Mutating a nanobody against a thioesterase domain from Aquibium oceanicum

The target, a thioesterase domain-containing protein, had this sequence: MHGGMICTLADIGLGKAVRLLRNRDRPPDAAVTISATIQLDVSFCGRIGVGDFVCTQAIIKSMSRSLTFAQGELRVGDRTVATMQGVFKVIR

The binder, a nanobody, started from this sequence: QVQLVESGGGLVQPGGSLRLSCAASGSISDFIVVGWYRQAPGEQRESVASMYSDGGTDYADSVKGRFTISRDNAKNTVALQMNSLKPEDTAVYYCHALEFPDYRRNDYWGQGTQVTVSS

Modelled complex:
């Protein structure tokens, strides 16, 4: 798998965790909280081949009013294929 | 299993003060948000005050300047100082803590403590 695609999966995986955290109590008629990636760090630990099913794991270690600090990994089965961390800023 | 236990509720006259306290069974420094919610009869539960991991705070507009959230890591407690209380502050107040392990949002709630502001 191309390294840029791995970074895209990492950004999507961490971004999902941030969205789930920040929008838990949103009223149906209120605007969603939107965050932008301001930092993403990815380490490539293993190969991803054709037919592999890539899962993400993400935890949130810390947050402020406007920043969310997330980290996680990409896995194929029990094998870690990438590790990542990111900083996400509330923009609206 | 995390348990939160509130104390400090009661009856107070308008303009009075109360201090709520919440004791946690786990370390409060491990939660990414701690805070207080309240629910009056017939109303939805609403956020009153929150404290983030960095110590930053957020307050409902109706309580800004009157209520102060604080955290004591040594005593493993979260507190809400409520000053200049008004009848509209009458509610059950709930301690809240939040963690986010592996895409799961875990919210922990206390049993609640009644605050009544009445002449």
């Amino acid at each position: 798998m191309h390294g840029g695609m791995i970074c895209t999966l990492a950004d999507i995986g961490l971004g999902k965790a941030v969205r789930l955290l920040r929008n838990r109590d949103r009223p149906p008629d209120a605007a969603v909280t939107i965050s932008a990636t301001i930092q993403l760090d990815v380490s490539f630990c293993g190969r991803i081949g054709v037919g592999d099913f890539v899962c993400t794991q993400a935890i949130i270690k810390s947050m402020s009013r406007s920043l969310t600090f997330a980290q996680g990994e990409l896995r194929v089965g029990d094998r870690t294929v990438a590790t990542m961390q990111g900083v996400f800023k509330v923009i609206r | 299993q995390v348990q939160l236990v509130e104390s400090g509720g009661g009856l107070v006259q308008p303009g009075g003060s109360l201090r709520l306290s919440c004791a946690a069974s786990g370390s409060i420094s491990d939660f990414i948000v701690v805070g207080w919610y309240r629910q009056a009869p017939g109303e939805q539960r609403e956020s009153v005050a929150s404290m983030y991991s960095d110590g930053g705070t957020d307050y409902a507009d109706s309580v800004k300047g009157r209520f102060t959230i604080s955290r004591d890591n040594a005593k493993n407690t979260v507190a809400l100082q409520m000053n200049s209380l008004k009848p509209e502050d009458t509610a059950v107040y709930y301690c809240h803590a939040l963690e986010f392990p592996d895409y799961r949002r875990n919210d922990y709630w206390g049993q609640g403590t009644q605050v009544t502001v009445s002449s």

The site combined a helical patch of the target around A17, L20 and L21, a strand running from T56 to M63, and the loop residues R24, D25, S64 and R65. Residues are numbered sequentially along each chain, rather than by an antibody convention. All structures and changes in binding described here were computed, not measured.

In the starting model, the binder's CDR3 lay against the helix and strand, with F100 and Y103 making extensive contact. I32 of CDR1 rested on the target's L21 and the strand, while CDR2 covered the target from S62 to R65. Each variant was made from the running best and compared with it.

The first variant, E99D in CDR3, improved predicted affinity over the starting design. Neither glutamate nor the shorter aspartate held a steady contact with the target, although the binder's R105 gained packing against the target's L21. Any benefit was probably indirect, perhaps through the shape of the loop. D99 was carried forward.

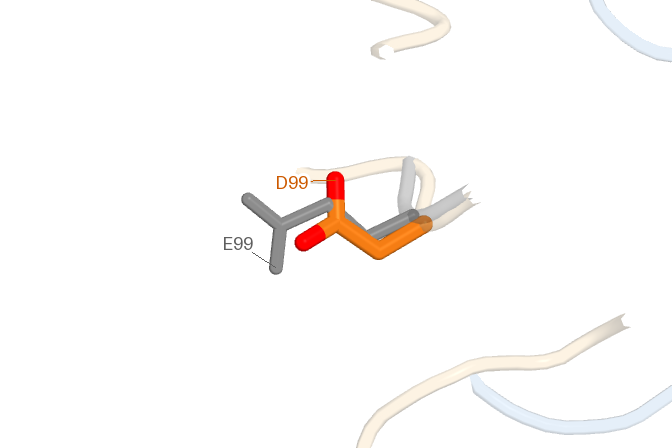
E99D is shown with the old side chain in gray and the new in orange; target residues, blue in these close-ups, are too distant to appear here. The close-ups each come from a single predicted structure, whose polar contacts are dashed; some don't hold up in repeat predictions, and the text doesn't count them.

The result of Y52D in CDR2 was poorer predicted binding. The tyrosine had lain across the target's M63, S64 and R65, whereas the aspartate variant could not be placed with confidence. An acid near R65 might look attractive, but it probably could not replace the broad surface of the ring. Y52 stayed.

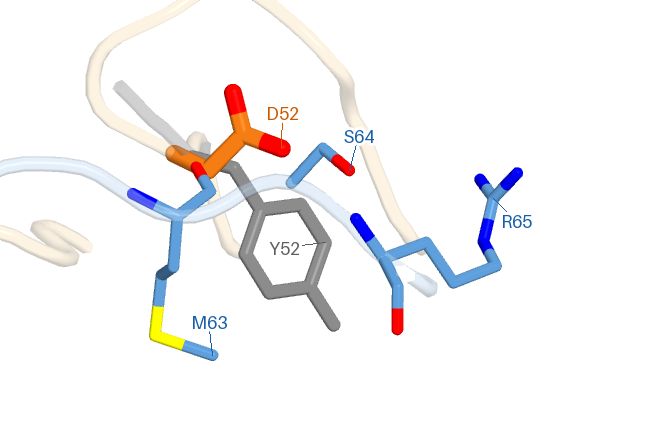
Y52D is laid onto the earlier design's pose beside target residues M63, S64 and R65.

Together, I32L in CDR1, S50W in CDR2 and Y103T in CDR3 were predicted to favor binding. L32 kept the isoleucine's contacts with the target's L21, I60, K61 and M63 and added S62. Position 50 made no steady contact before or after. T103 gave up the tyrosine's packing on the helix and strand and its hydrogen bonds to the target's G13 and T56, but kept the backbone pairing with A58 and added another hydrogen bond to that backbone.

Nearby, the binder's F100 exchanged contact with the target's L20 for A58, and the binder's D102 gained a hydrogen bond to the target's Q57. No single mutation could be credited, and all three entered the running best.

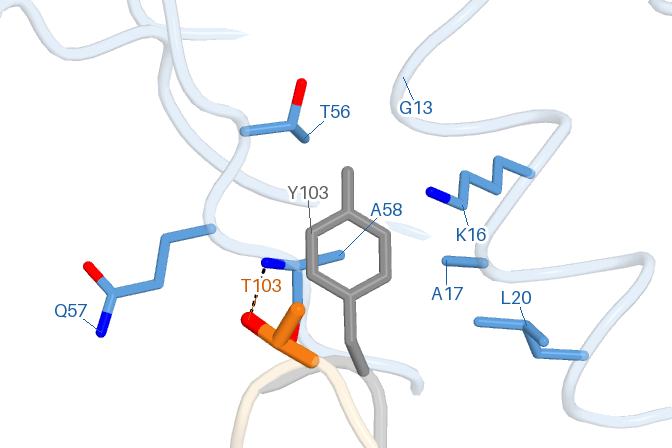
Y103T is shown with target residues G13, K16, A17, L20 and T56 to A58.

Against that running best, Y52P was computed to be far worse. The tyrosine's packing on the target's M63 to R65 gave way to an uncertain pose. Like aspartate, proline lacks the aromatic surface, and it may also have distorted the backbone next to the binder's S53. It was discarded.

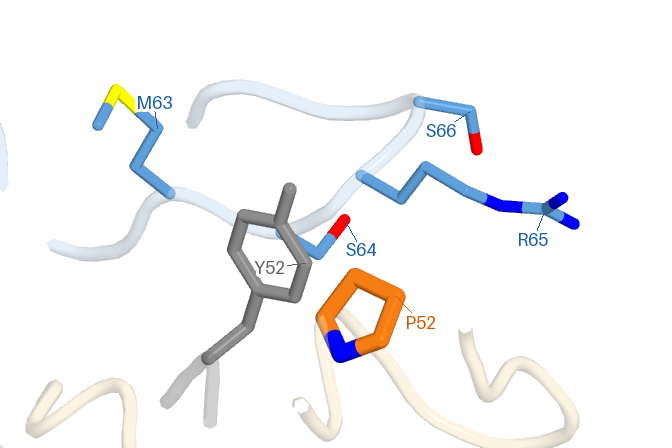
Y52P is shown with target residues M63 to S66.

The predicted outcome for S53R in CDR2 was a loss. The serine had made hydrogen bonds to the backbone of the target's M63, one through its own backbone. Arginine replaced these with a bond to the backbone of K61, and the binder's L32 lost its packing on that same target residue. A small side chain probably let the two backbones approach more closely, and S53 was retained.

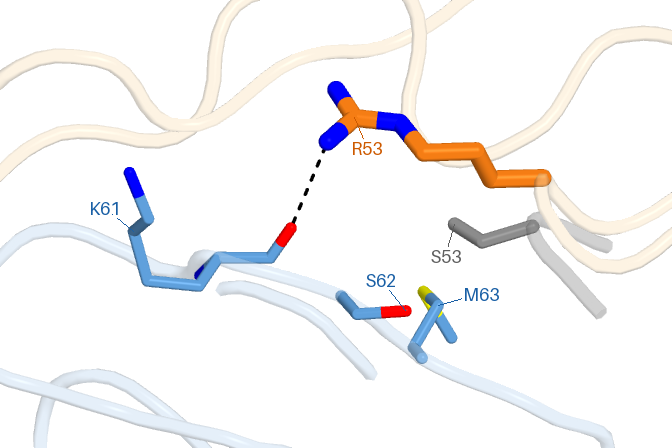
S53R is shown with target residues K61, S62 and M63.

P101V in CDR3 left predicted affinity about the same. Both residues only grazed the target's A58 and I59, so exchanging one small nonpolar side chain for another apparently mattered little. The binder's D102 lost its hydrogen bond to the target's Q57 without evident cost. The running best kept P101.

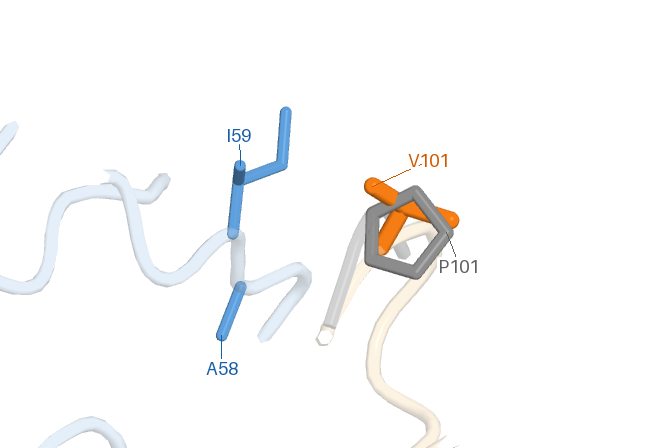
P101V is shown with target residues A58 and I59.

L32K gave much poorer predicted binding and was not kept. Lysine still lay along the target's I60 to M63 and added a hydrogen bond to the I60 backbone, but it lost the leucine's contact with L21. The binder's R105 also left the target's L21, while the binder's L98 gained contact with it. The new hydrogen bond probably could not repay the cost of putting a charge among nonpolar side chains.

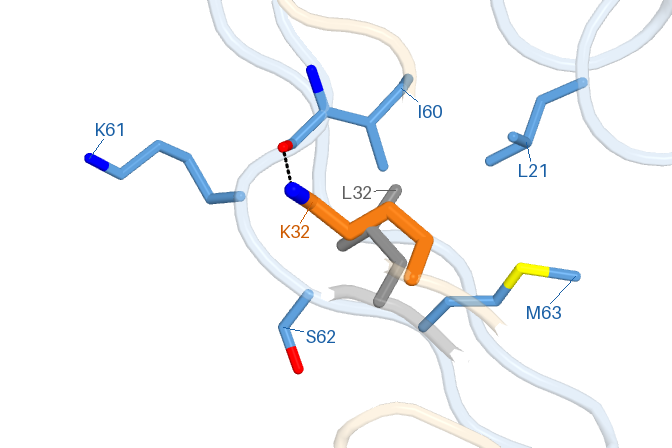
L32K is shown with target residues L21 and I60 to M63.

The combination of L32F, S53L and F100E was predicted to disfavor binding strongly, and it yielded no reliable pose. It enlarged the residue between the target's L21 and M63, removed the serine hydroxyl beside the M63 backbone, and put an acid where phenylalanine had met A17, L21, A58 and I60. Any of these could have done harm, and none was carried forward.

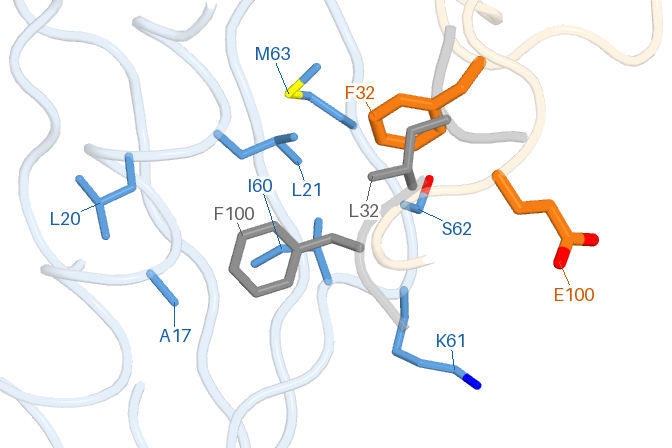
L32F and F100E are shown with target residues A17, L20, L21 and I60 to M63.

Compared with the running best, T103I came out far worse in the prediction. Threonine had hydrogen-bonded to the backbone of the target's A58, but with isoleucine no dependable placement emerged. Both side chains branch at the beta carbon, so the lost hydroxyl or the added bulk was the likelier cause. The mutation was dropped.

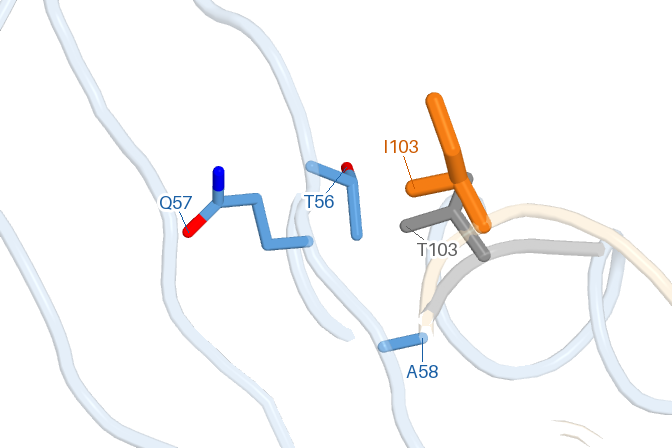
T103I is shown with target residues T56, Q57 and A58.

For T103N, the predicted outcome was a gain. Asparagine preserved the hydrogen bonds to the target's A58, added one to the backbone of T56 and packed against Q57. The binder's F100 also returned to the target's L20 and left A58. An amide can both donate and accept hydrogen bonds, which plausibly suited the exposed backbone of this strand. N103 joined the running best.

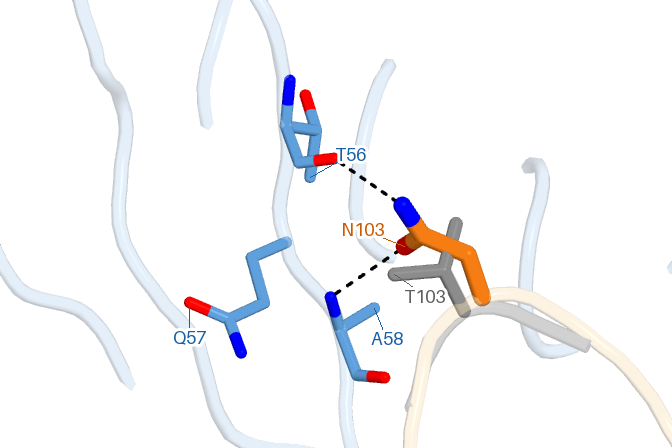
T103N is shown with target residues T56, Q57 and A58.

D54S in CDR2 caused a large decline in predicted affinity. The aspartate had only packed against the target's S64, yet the serine variant had no trustworthy pose. That modest contact did not explain so large an effect, though aspartate may have helped to shape the CDR2 turn. D54 remained.

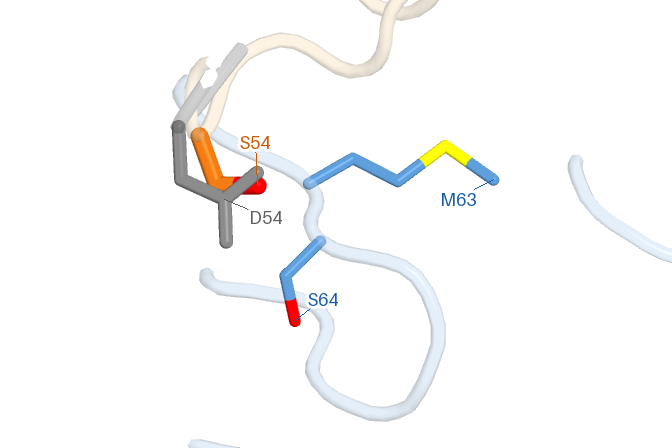
D54S is laid onto the earlier design's pose beside target residues M63 and S64.

Making L32Y, P101R and N103Y together led to far poorer predicted binding, with no convincing arrangement of the complex. The mutations put a ring in place of the leucine against the target's L21, added a charge near A58 and I59, and removed the amide beside T56 and A58. Tyrosine at 103 had been accommodated in the starting model, so it could not simply be assumed to be the cause. All three were set aside.

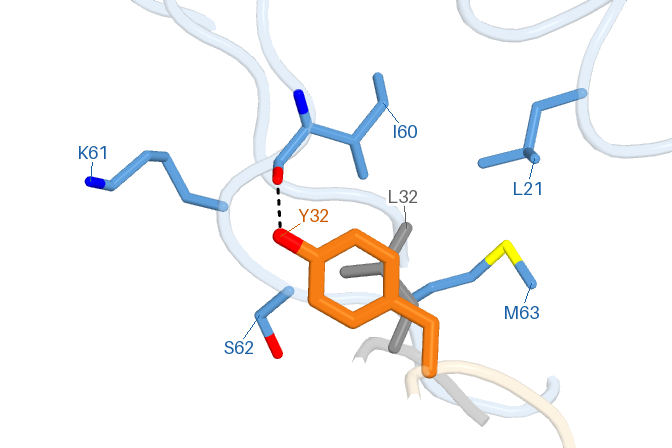
L32Y is shown with target residues L21 and I60 to M63.

R105K in CDR3 was expected to disfavor binding. Lysine kept the positive charge and the packing on the target's L21 and R24, but the hydrogen bonds to the L21 backbone and to R24 disappeared. Arginine's reach and its several hydrogen-bond donors therefore seemed to matter more than charge alone. R105 was kept.

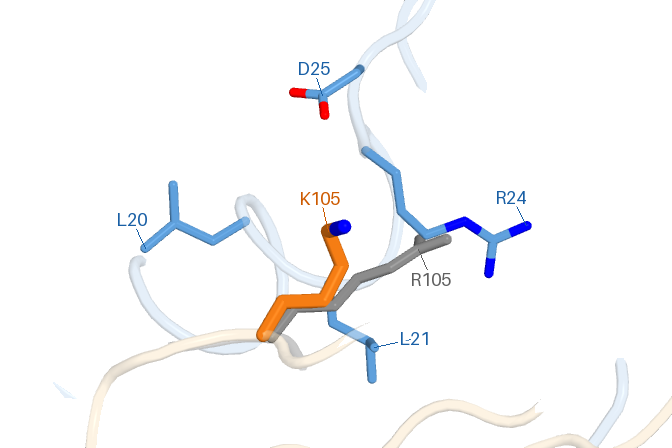
R105K is shown with target residues L20, L21, R24 and D25.

F100M in CDR3 was computed to be far worse than the running best. Methionine retained the packing on the target's A17, L21 and I60 and the backbone bond to I60, but did not reach L20. The binder's L32 also lost contact with the target's K61. A flexible chain probably filled this nonpolar patch less well than a rigid ring, and it was not adopted.

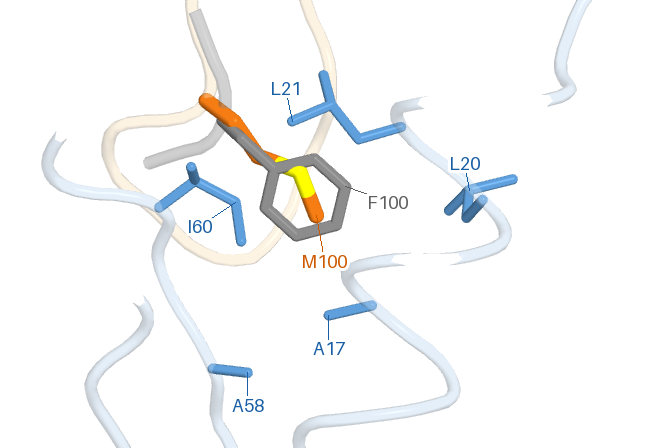
F100M is shown with target residues A17, L20, L21, A58 and I60.

The predicted outcome for F100W was a loss, though a milder one. Tryptophan kept the phenylalanine's contacts, added packing on the target's I59 and hydrogen-bonded to the A58 backbone. However, the binder's L32 lost the target's K61, and the binder's R105 lost its backbone bond to the target's R24. The larger ring may have gained its contacts by displacing its neighbors. F100 stayed.

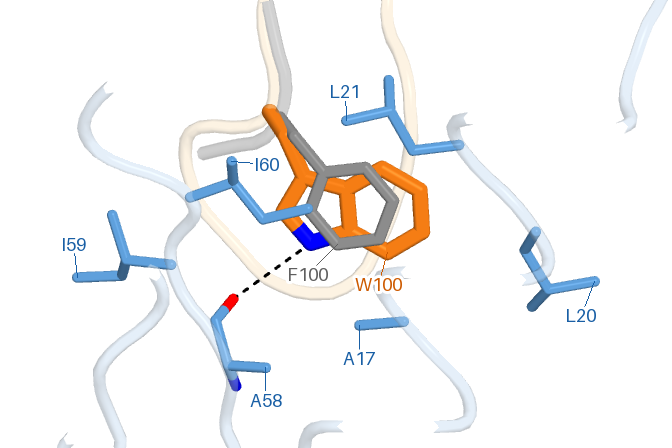
F100W is shown with target residues A17, L20, L21 and A58 to I60.

L32E sharply lowered predicted affinity and was discarded. Where leucine had packed on the target's L21 and I60 to M63, glutamate left the pose unresolved. Despite the nearby K61 of the target, a negative charge fared poorly just as a positive one had, suggesting a need for a nonpolar residue.

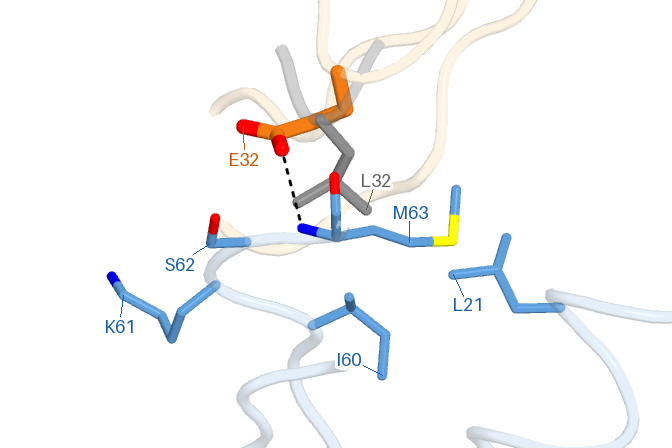
L32E is shown with target residues L21 and I60 to M63.

D58S in CDR2 resulted in much poorer predicted binding. The aspartate had packed against the target's R65 and formed a salt bridge with it. Without that pairing, the nanobody was modelled in a different pose, where S58 merely brushed the target's D25. The salt bridge probably helped to fix the binder's orientation, and D58 was retained.

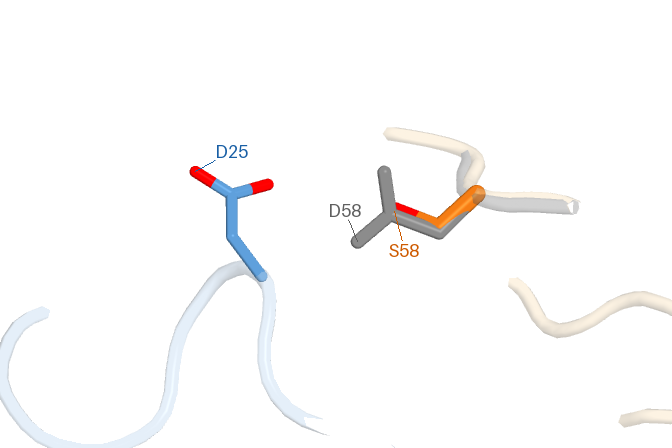
D58S is shown near target residue D25, with the old binder laid onto the new pose.

N103F was predicted to disfavor binding strongly. Phenylalanine packed widely, on the target's K16, A17, L20 and T56 to A58, and kept the backbone pairing with A58. It could not, however, make the amide's hydrogen bonds to the backbone of T56 and A58. As with isoleucine, nonpolar bulk appeared to be a poor substitute for a polar group here, and N103 stayed.

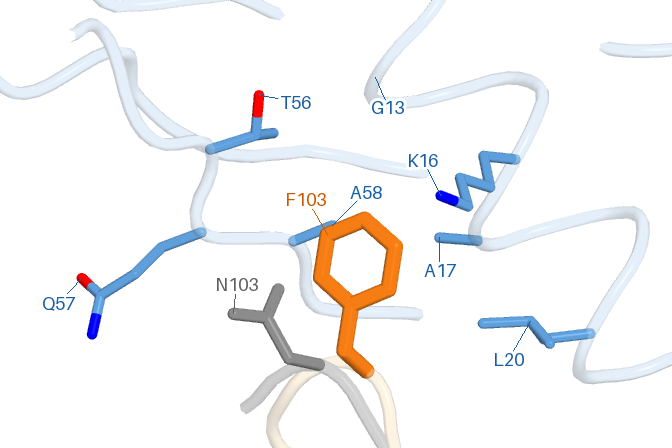
N103F is shown with target residues G13, K16, A17, L20 and T56 to A58.

The best design overall carried I32L, S50W, E99D and Y103N. It was predicted to bind far better than the starting nanobody, with moderate confidence in the modelled interface.

Its sequence was: QVQLVESGGGLVQPGGSLRLSCAASGSISDFLVVGWYRQAPGEQRESVAWMYSDGGTDYADSVKGRFTISRDNAKNTVALQMNSLKPEDTAVYYCHALDFPDNRRNDYWGQGTQVTVSS

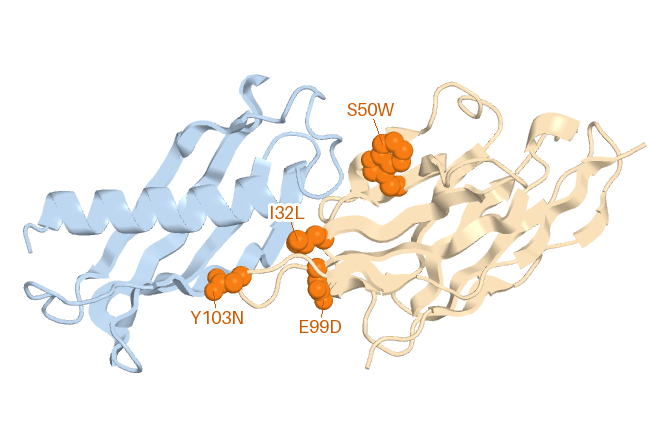
The final complex is shown with the target in pale blue, the binder in pale orange and the side chains that differ from the start as orange spheres.

Taken together, the predictions favored a binder that covered the target's nonpolar patch and hydrogen-bonded along its strand. For the patch around A17, L20, L21 and I60, they preferred phenylalanine at binder position 100 to either methionine or tryptophan, with an uncharged aliphatic residue such as leucine at 32. For the strand, they favored a small polar residue at 103, best of all asparagine, and serine at 53 beside the M63 backbone. The target's loops were best met by the binder's Y52, D54 and D58 around S64 and R65, and by its R105 near L21 and R24. Away from steady contact, aspartate was preferred at 99, while the contribution of W50 remained unknown.

The predictions argued against charge at 32, nonpolar bulk at 103, a long side chain at 53, and removal of the ring at 52 or the acids at 54 and 58. Added contacts alone were a poor guide, since both W100 and F103 touched more of the target and were predicted to bind less well.